Side-chain edits in a minibinder against a DNA-binding protein

The target is a DNA-binding protein, or possibly one domain of it.

Target sequence: MQYILRNTHENYTSINNTFTQDKQLKPATIGILAVILTNKSDWVVYPDEIARRLGISRRTVDEHFKLLEKAGYLRVYRLGLGRGKGVTVHRFFSDMPISDDYFEYLKTNLEKELSTDDGV

Starting minibinder sequence: QSPYQRLFDAVSEVVELMRDAAGERLVDATVSLTTVDEDGRPVRAVELEYTLNGEPFRRTIPFDENQ

Predicted complex (target, then binder):
Amino acid sequence: MQYILRNTHENYTSINNTFTQDKQLKPATIGILAVILTNKSDWVVYPDEIARRLGISRRTVDEHFKLLEKAGYLRVYRLGLGRGKGVTVHRFFSDMPISDDYFEYLKTNLEKELSTDDGV
Amino acid sequence: QSPYQRLFDAVSEVVELMRDAAGERLVDATVSLTTVDEDGRPVRAVELEYTLNGEPFRRTIPFDENQ
């Protein structure tokens, strides 16, 4: 599952200029993030699908995702399904670095929503 | 260099990665500076368009320098 986070208290409806100026990111990494952040659900944002849609290798996608993760624009939560049923991978993409405190909130909130029938 | 120009350059680098990896499977790949209408006001944008393996793709990436 992929989650695209937008920071609405900065009163903008478009791409945030914070990540476009981030020197931790290569230019192509910035471009890939911009495409992800403007995705309106016409395709699911996971590594193999991005590789297929852009016609680039999965290895190339993984390299860019590592840069995004290191810079905080991507956080990955591997949630266990219990009793050896494997894990689900949840990716949070944001136009601003996801702080450790905010990431803990996202994980906790996701766990609560996945554990109830009343989710929303 | 402005953040808008940086976004254009960044998306252009994605196209260069695609050209290198996809070769002739990538057709009519362009990146443009344009203006789109968002709720009645003009907003600058970068437009990405291409056909890959016969499937067309277009993504408009609006840019607002107000953070």

All structures and binding outcomes described here are predictions, with no experimental measurements behind them.

1. The first candidate carries p.Glu38Val in the binder's first strand, where the glutamate has no lasting contact with the target. It scores far above the starting design and becomes the best design so far. Val38 rests against target Tyr12, and a small hydrophobic side chain probably suits that aromatic ring better than a carboxylate does.

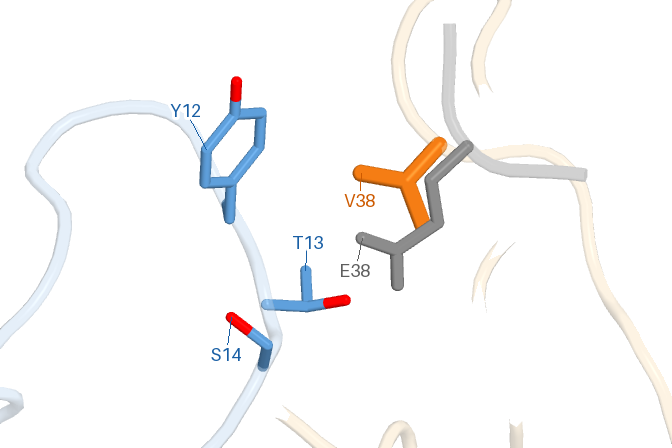
The p.Glu38Val site, with the old side chain in gray, the new one in orange, and target Tyr12, Thr13 and Ser14 in blue. Throughout, dashed lines are the polar contacts of just the one model drawn; a bond that most other predictions lack is treated as absent in the text.

2. With Val38 in place, p.Phe63Leu alters a binder loop residue that lies against target Asn17. The edit is predicted to destabilize the complex greatly and is set aside. The binder adopts another pose, in which Leu63 only grazes target Thr38. In this version of the binder, the phenylalanine ring may help fix the orientation.

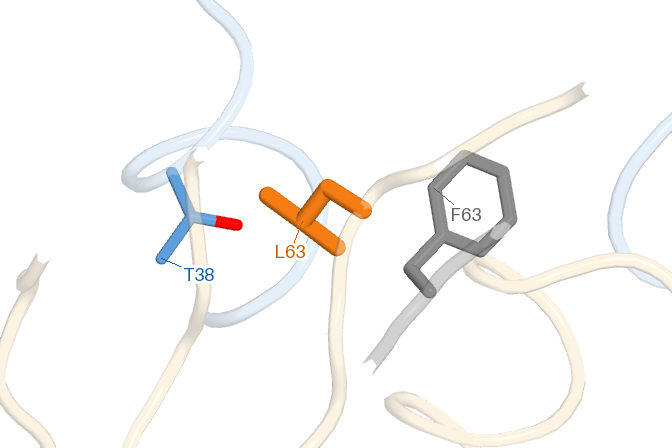
The p.Phe63Leu site near target Thr38, with the earlier binder overlaid on the candidate's pose.

3. This candidate combines p.Ala21Tyr in the helix with p.Leu52Gln in the second strand. Binder Ala21 meets target Ile56, while binder Leu52 covers target Leu54 and Gly55. The pair scores far below the best design so far. The pose changes, and neither new residue holds a contact. Crowding by tyrosine or the polarity of glutamine could each disrupt this nonpolar patch.

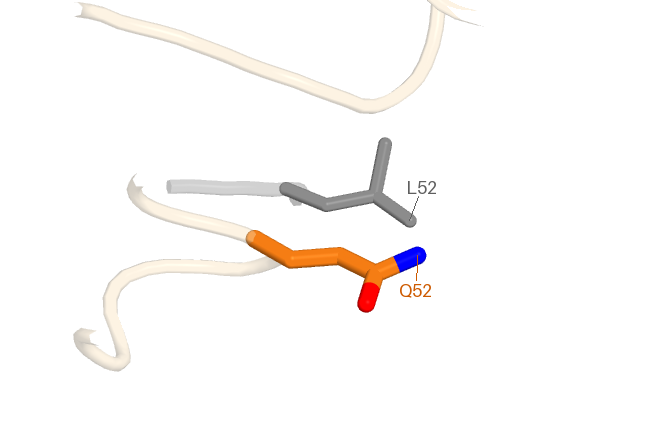
The p.Leu52Gln site, with the earlier binder overlaid on the candidate's pose.

4. Next, p.Ala10Leu enlarges a helix residue that sits against target Ile30, and p.Asp39Gly removes a loop side chain that brushes target Asn11 and Tyr12. Together they are predicted to diminish binding sharply, and neither is kept. The binder cannot be placed reliably, so there are no contacts to explain the loss. Added bulk in the helix and a looser loop are both possible causes.

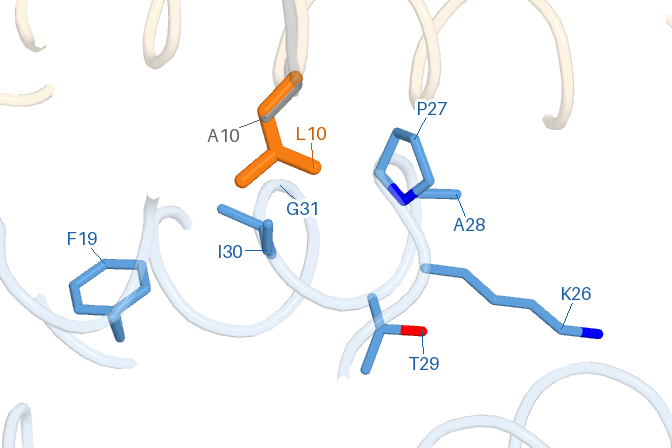
The p.Ala10Leu site, with the candidate placed in the earlier pose near target Pro27, Ile30 and Gly31.

5. The edits p.Val14Ser and p.Leu52Ala shorten two binder side chains. Val14 nestles among target Ala28, Gly31, Ile32 and Leu54, and binder Leu52 adjoins target Leu54 and Gly55. The candidate scores far below the best design so far. Neither replacement engages the target consistently, and the binder docks differently. Loss of hydrophobic surface around target Leu54 is the likely cause, though each edit's share is unknown.

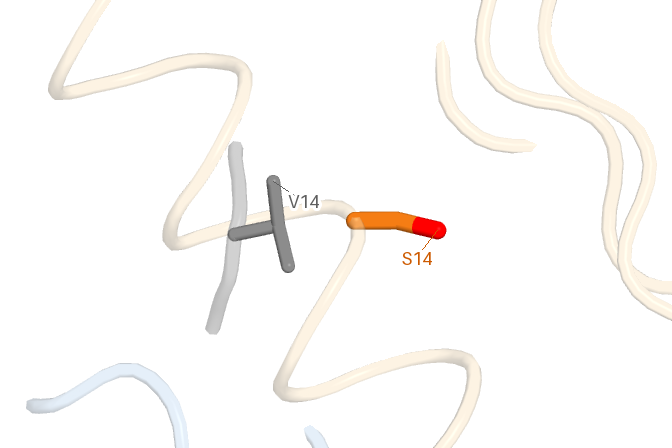
The p.Val14Ser site, with the earlier binder superimposed on the candidate.

6. A single loop edit, p.Asp28Gly, replaces a binder residue with no regular partner on the target. It is predicted to destabilize the complex severely and is dropped. Gly28 has no partner either, yet the pose changes. Direct contacts do not explain this, although glycine's flexibility might alter how the loop positions the rest of the binder.

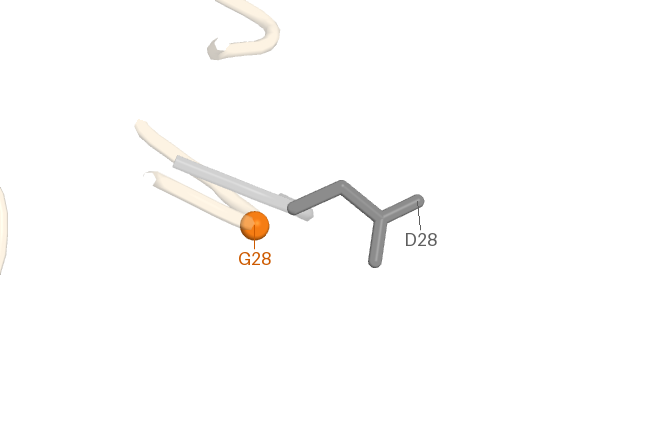
The p.Asp28Gly site, with the earlier binder superimposed on the candidate.

7. In another binder loop, p.Asn53Asp puts a negative charge on a residue that also lacks a lasting target contact. The candidate scores about level with the best design so far, which is retained. Asp53 stays unengaged, so a side chain of nearly the same shape presumably has little to disturb.

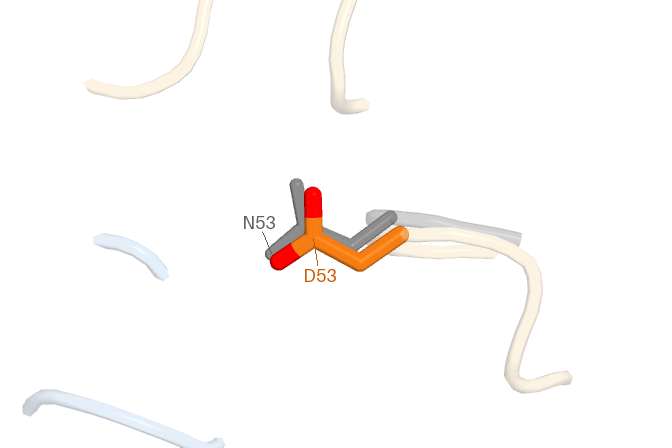
A close view of the binder at p.Asn53Asp.

8. Here p.Pro3Asn, near the start of the helix, accompanies p.Arg41Lys in the second strand. The proline makes glancing contact with target Thr20, as the arginine does with target Tyr12. The pair is predicted to diminish binding greatly and is not carried forward. The binder shifts pose, and both light contacts disappear. Proline's rigidity may help shape the end of the helix, but the two effects cannot be separated.

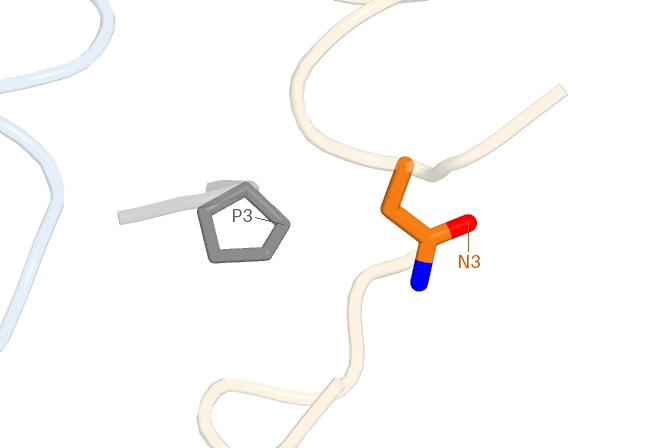
The p.Pro3Asn site, with the earlier binder overlaid on the candidate's pose.

9. This candidate joins p.Arg59Tyr in the third strand with p.Phe63Leu. Binder Arg59 hydrogen-bonds to the backbone of target Val35, lies along target Thr38 and Asn39, and forms a salt bridge with target Asp42, while binder Phe63 meets target Asn17. The combination is predicted to boost binding and becomes the best design so far. Tyr59 rests on target Val35 and hydrogen-bonds to target Arg53, and Leu63 fits against target Ile15 and Asn17. Binder Pro62 and Asp64 gain backbone-to-backbone hydrogen bonds with target Ile15, and binder Phe57 reaches target Arg53, although binder Leu7 and Leu52 loosen from target Thr20 and Leu54, respectively. Since Leu63 alone scores far below the same parent, Tyr59 appears to make the difference, perhaps by seating the strand so that the backbones can pair. Whether Leu63 itself then helps is untested.

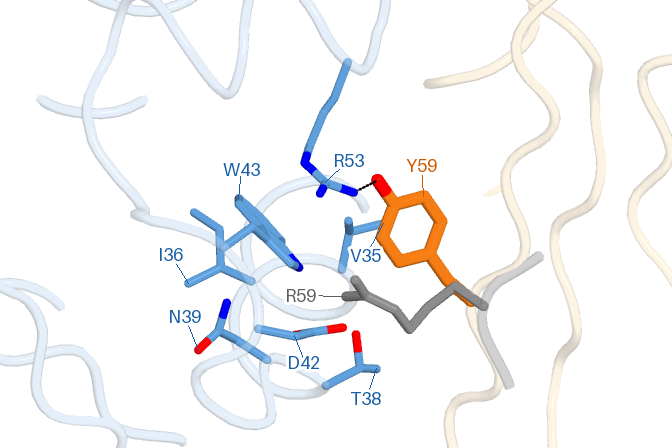
The p.Arg59Tyr site with target Val35, Thr38, Asn39, Asp42 and Arg53.

10. On that new background come p.Phe57Trp and p.Asp64Asn. Binder Phe57 leans on target Arg53, and binder Asp64 makes backbone hydrogen bonds with target Ile15 and Asn17. Predicted binding is essentially unchanged, and the edits are not adopted. Trp57 extends its contact to target Arg52, while Asn64 preserves the hydrogen bonds. Because those bonds involve backbone, the charge at binder position 64 is probably dispensable.

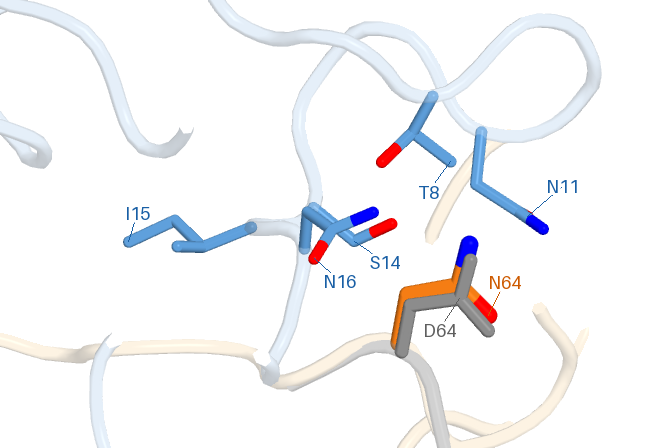
The p.Asp64Asn site with target Ser14, Ile15 and Asn16.

11. Near the binder's C-terminus, p.Asn66Glu changes a residue that only skims target Asn17. The candidate scores on a par with the best design so far and does not replace it. Glu66 finds no consistent partner, which suggests that the original contact contributes little.

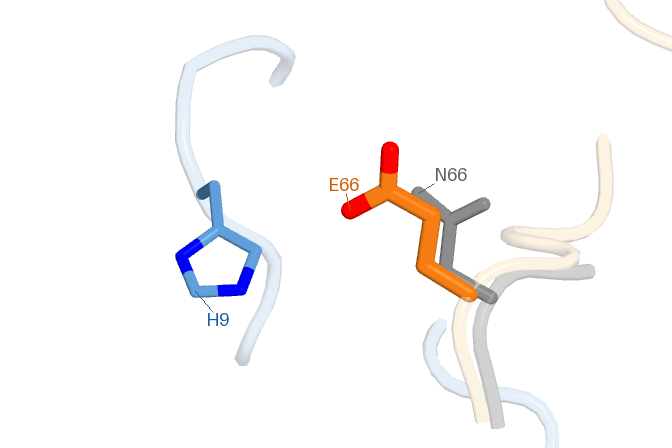
The p.Asn66Glu site with target His9.

12. The helix edit p.Leu7Phe enlarges a side chain in loose contact with target Phe19, Thr20 and Ala34. It is predicted to destabilize the complex greatly and is discarded. Phe7 presses against target Ala34, Val35 and Thr38, but in a different pose. The rigid ring may not fit the existing arrangement, gaining its own contacts at the expense of the wider interface.

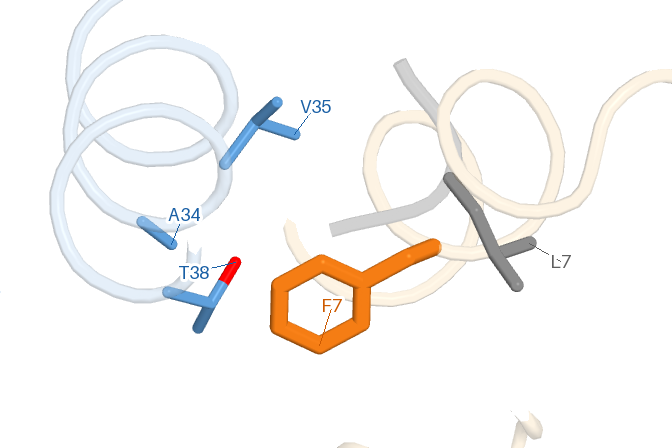
The p.Leu7Phe site with target Ala34, Val35 and Thr38, the earlier binder overlaid on the candidate's pose.

13. Two edits fall in the third strand: p.Phe57Glu, at the ring beside target Arg53, and p.Ile61Tyr, at a residue seated on target Ala34 and Thr38. The candidate scores below the best design so far. Glu57 forms salt bridges with target Lys40 and Arg53, Tyr61 additionally reaches target Phe19 and Leu37, and binder Leu52 regains target Leu54. However, binder Arg6 loses its hydrogen bond to the backbone of target Thr20, and binder Val14 parts from target Leu54. The new strand contacts may unseat the helix, though neither edit can be singled out.

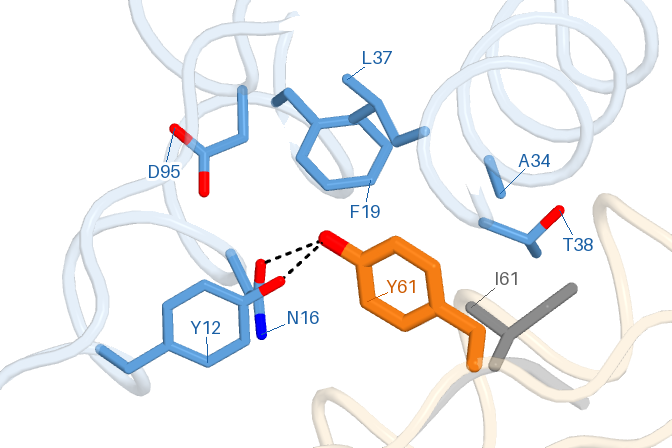
The p.Ile61Tyr site with target Phe19, Ala34, Leu37 and Thr38.

14. Now p.Phe57Trp is tested alone, enlarging the ring that lies against target Arg53. The predicted stability of the complex is about the same, so Phe57 stays. Trp57 spans target Arg52 and Arg53, and binder Leu52 again meets target Leu54. Either aromatic ring seems adequate against this arginine surface, with no evident reward for extra area.

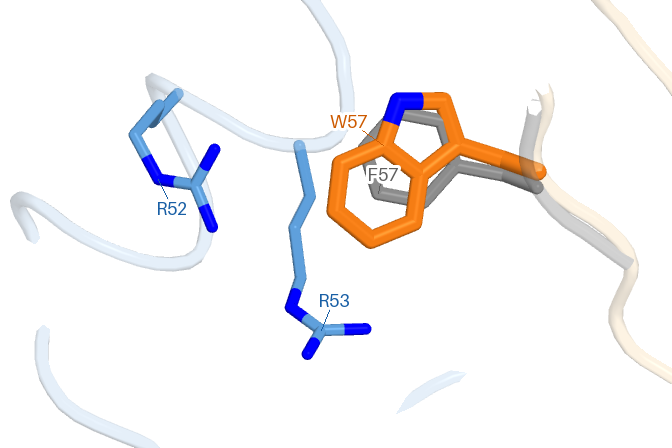
The p.Phe57Trp site with target Arg52 and Arg53.

15. This candidate pairs p.Ala10Arg, at the helix position facing target Ile30, with p.Arg41Lys, at a residue that now has no persistent target contact. It scores far below the best design so far. No dependable bound arrangement emerges, so the cause cannot be read from contacts. A long, charged side chain replacing a methyl group against isoleucine is a more plausible culprit than the conservative lysine edit.

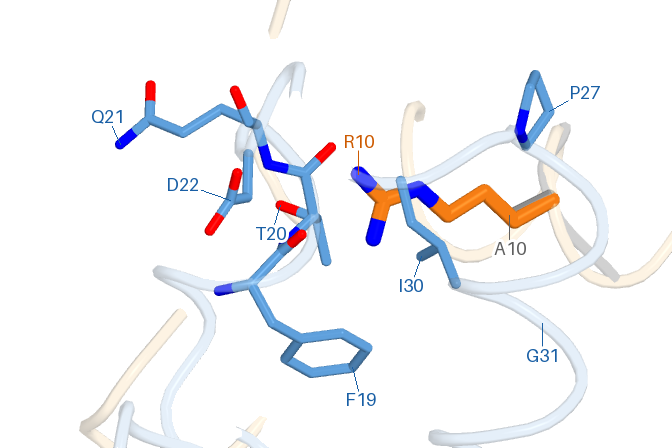
The p.Ala10Arg site, with the candidate placed in the earlier pose near target Thr20, Pro27 and Ile30.

16. The edits p.Met18Phe and p.Asp64Leu alter a helix residue touching target Leu54 and the loop residue hydrogen-bonded to target Ile15 and Asn17. They are predicted to diminish binding sharply and are left behind. Phe18 still meets target Leu54, and Leu64 keeps the backbone bonds while adding contact with target Tyr12 and Ser14. Binder Leu7 and Leu17 also gain contacts, but binder Val14 loses target Ile32 and Leu54, and binder Arg6 loses its bond to the backbone of target Thr20. The stiffer Phe18 may displace the helix, although Leu64 could also contribute.

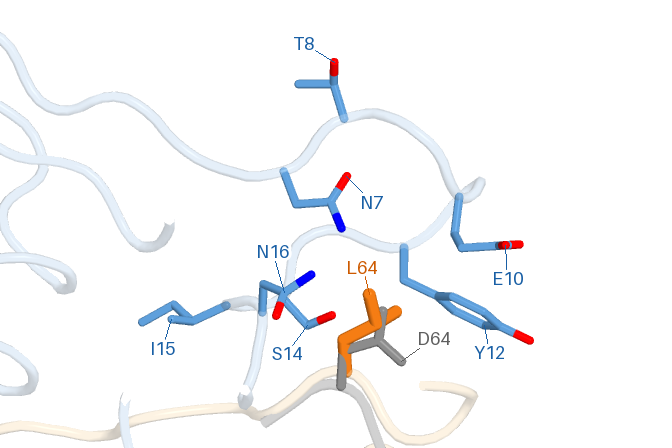
The p.Asp64Leu site with target Tyr12, Ser14, Ile15 and Asn16.

17. On its own, p.Ala10Leu replaces the methyl group that faces target Ile30. The candidate scores below the best design so far. Leu10 touches target Thr20 and Pro27 as well as Ile30, but binder Arg6 loses a hydrogen bond to target Thr20 and binder Val14 leaves target Leu54. Binder Leu17 moves from target Ala28 to Ile56 and Thr60. The larger side chain probably acts as a wedge under the helix.

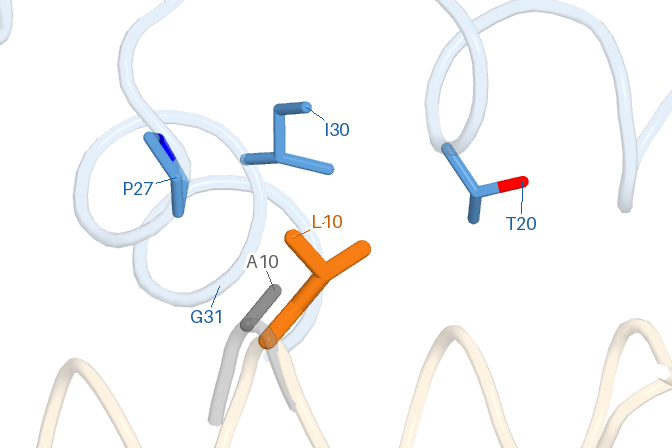
The p.Ala10Leu site with target Thr20, Pro27, Ile30 and Gly31.

18. Next, p.Ala10Tyr is combined with p.Asp64Leu, changing the alanine beside target Ile30 and the aspartate bonded to target Ile15 and Asn17. The pair is predicted to destabilize the complex and is not retained. Tyr10 contacts target Thr20, Pro27 and Ile30 and hydrogen-bonds to the Thr20 backbone, while binder Arg6 loses its hold on that threonine. Leu64 touches target Tyr12 but lacks the backbone bonds. Tyrosine appears to displace Arg6, though the cost could arise at either edited site.

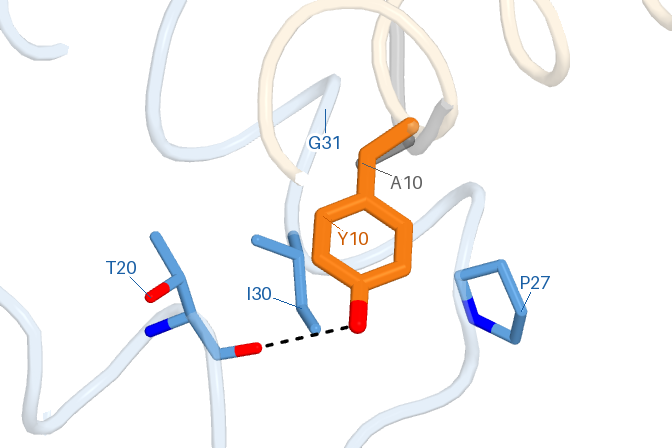
The p.Ala10Tyr site with target Thr20, Pro27, Ile30 and Gly31.

19. The edit p.Arg41Gly removes a second-strand side chain that has no sustained contact with the target. The candidate scores roughly even with the best design so far, so Arg41 remains. Gly41 is likewise unengaged. This tolerance suggests that the accompanying edits drive the losses in candidates 8 and 15, although Lys41 is never tested alone.

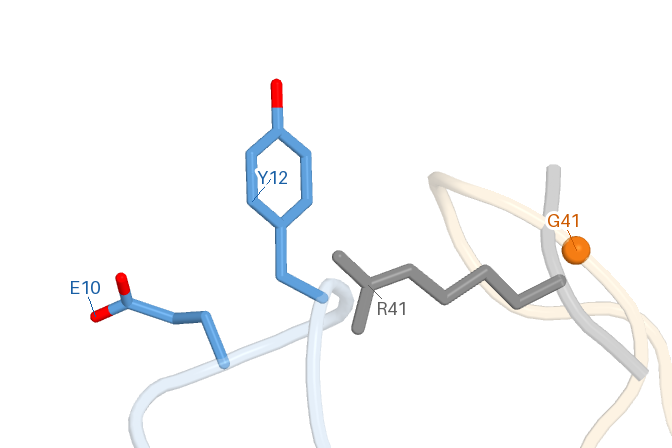
The p.Arg41Gly site with target Glu10 and Tyr12.

The best design overall is candidate 9, which carries p.Glu38Val, p.Arg59Tyr and p.Phe63Leu. It scores far above the starting design, and its interface is predicted with confidence.

Final sequence: QSPYQRLFDAVSEVVELMRDAAGERLVDATVSLTTVDVDGRPVRAVELEYTLNGEPFRYTIPLDENQ

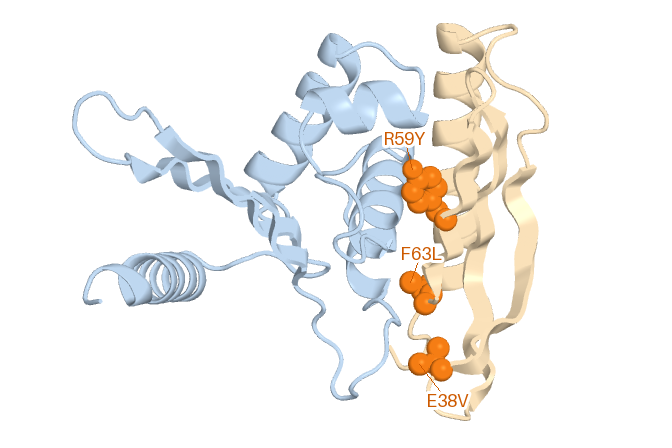
The whole final complex, with the target in pale blue, the binder in pale orange and the side chains that differ from the start as orange spheres.

Against this target, the predictions favor a closely seated helix with mostly nonpolar contacts of modest size. Binder position 10 does best as alanine against target Ile30, since every candidate with a larger residue there scores below its parent. Binder Val14 fills the space among target Ala28, Gly31, Ile32 and Leu54, while binder Met18, Ala21 and Leu52 cover the target stretch from Leu54 to Ile56. Binder Arg6 supplies hydrogen bonds to target Thr20, and their loss repeatedly accompanies weaker predicted binding.

Beyond the helix, the predictions favor a small hydrophobic residue at binder position 38 against target Tyr12, an aromatic ring at position 57 against target Arg53, and retention of binder Ile61 against target Ala34 and Thr38. They favor binder Tyr59 together with Leu63, a combination in which the binder backbone at positions 62 and 64 pairs with target Ile15. Binder positions 41, 53 and 66 tolerate the single edits tried.

The predictions disfavor added bulk at binder positions 7 and 10, glycine at position 28, Leu63 without Tyr59, and combinations that strip hydrophobic side chains from around target Leu54. Extra contacts at one residue bring no predicted benefit in these candidates when they cost the helix its existing fit.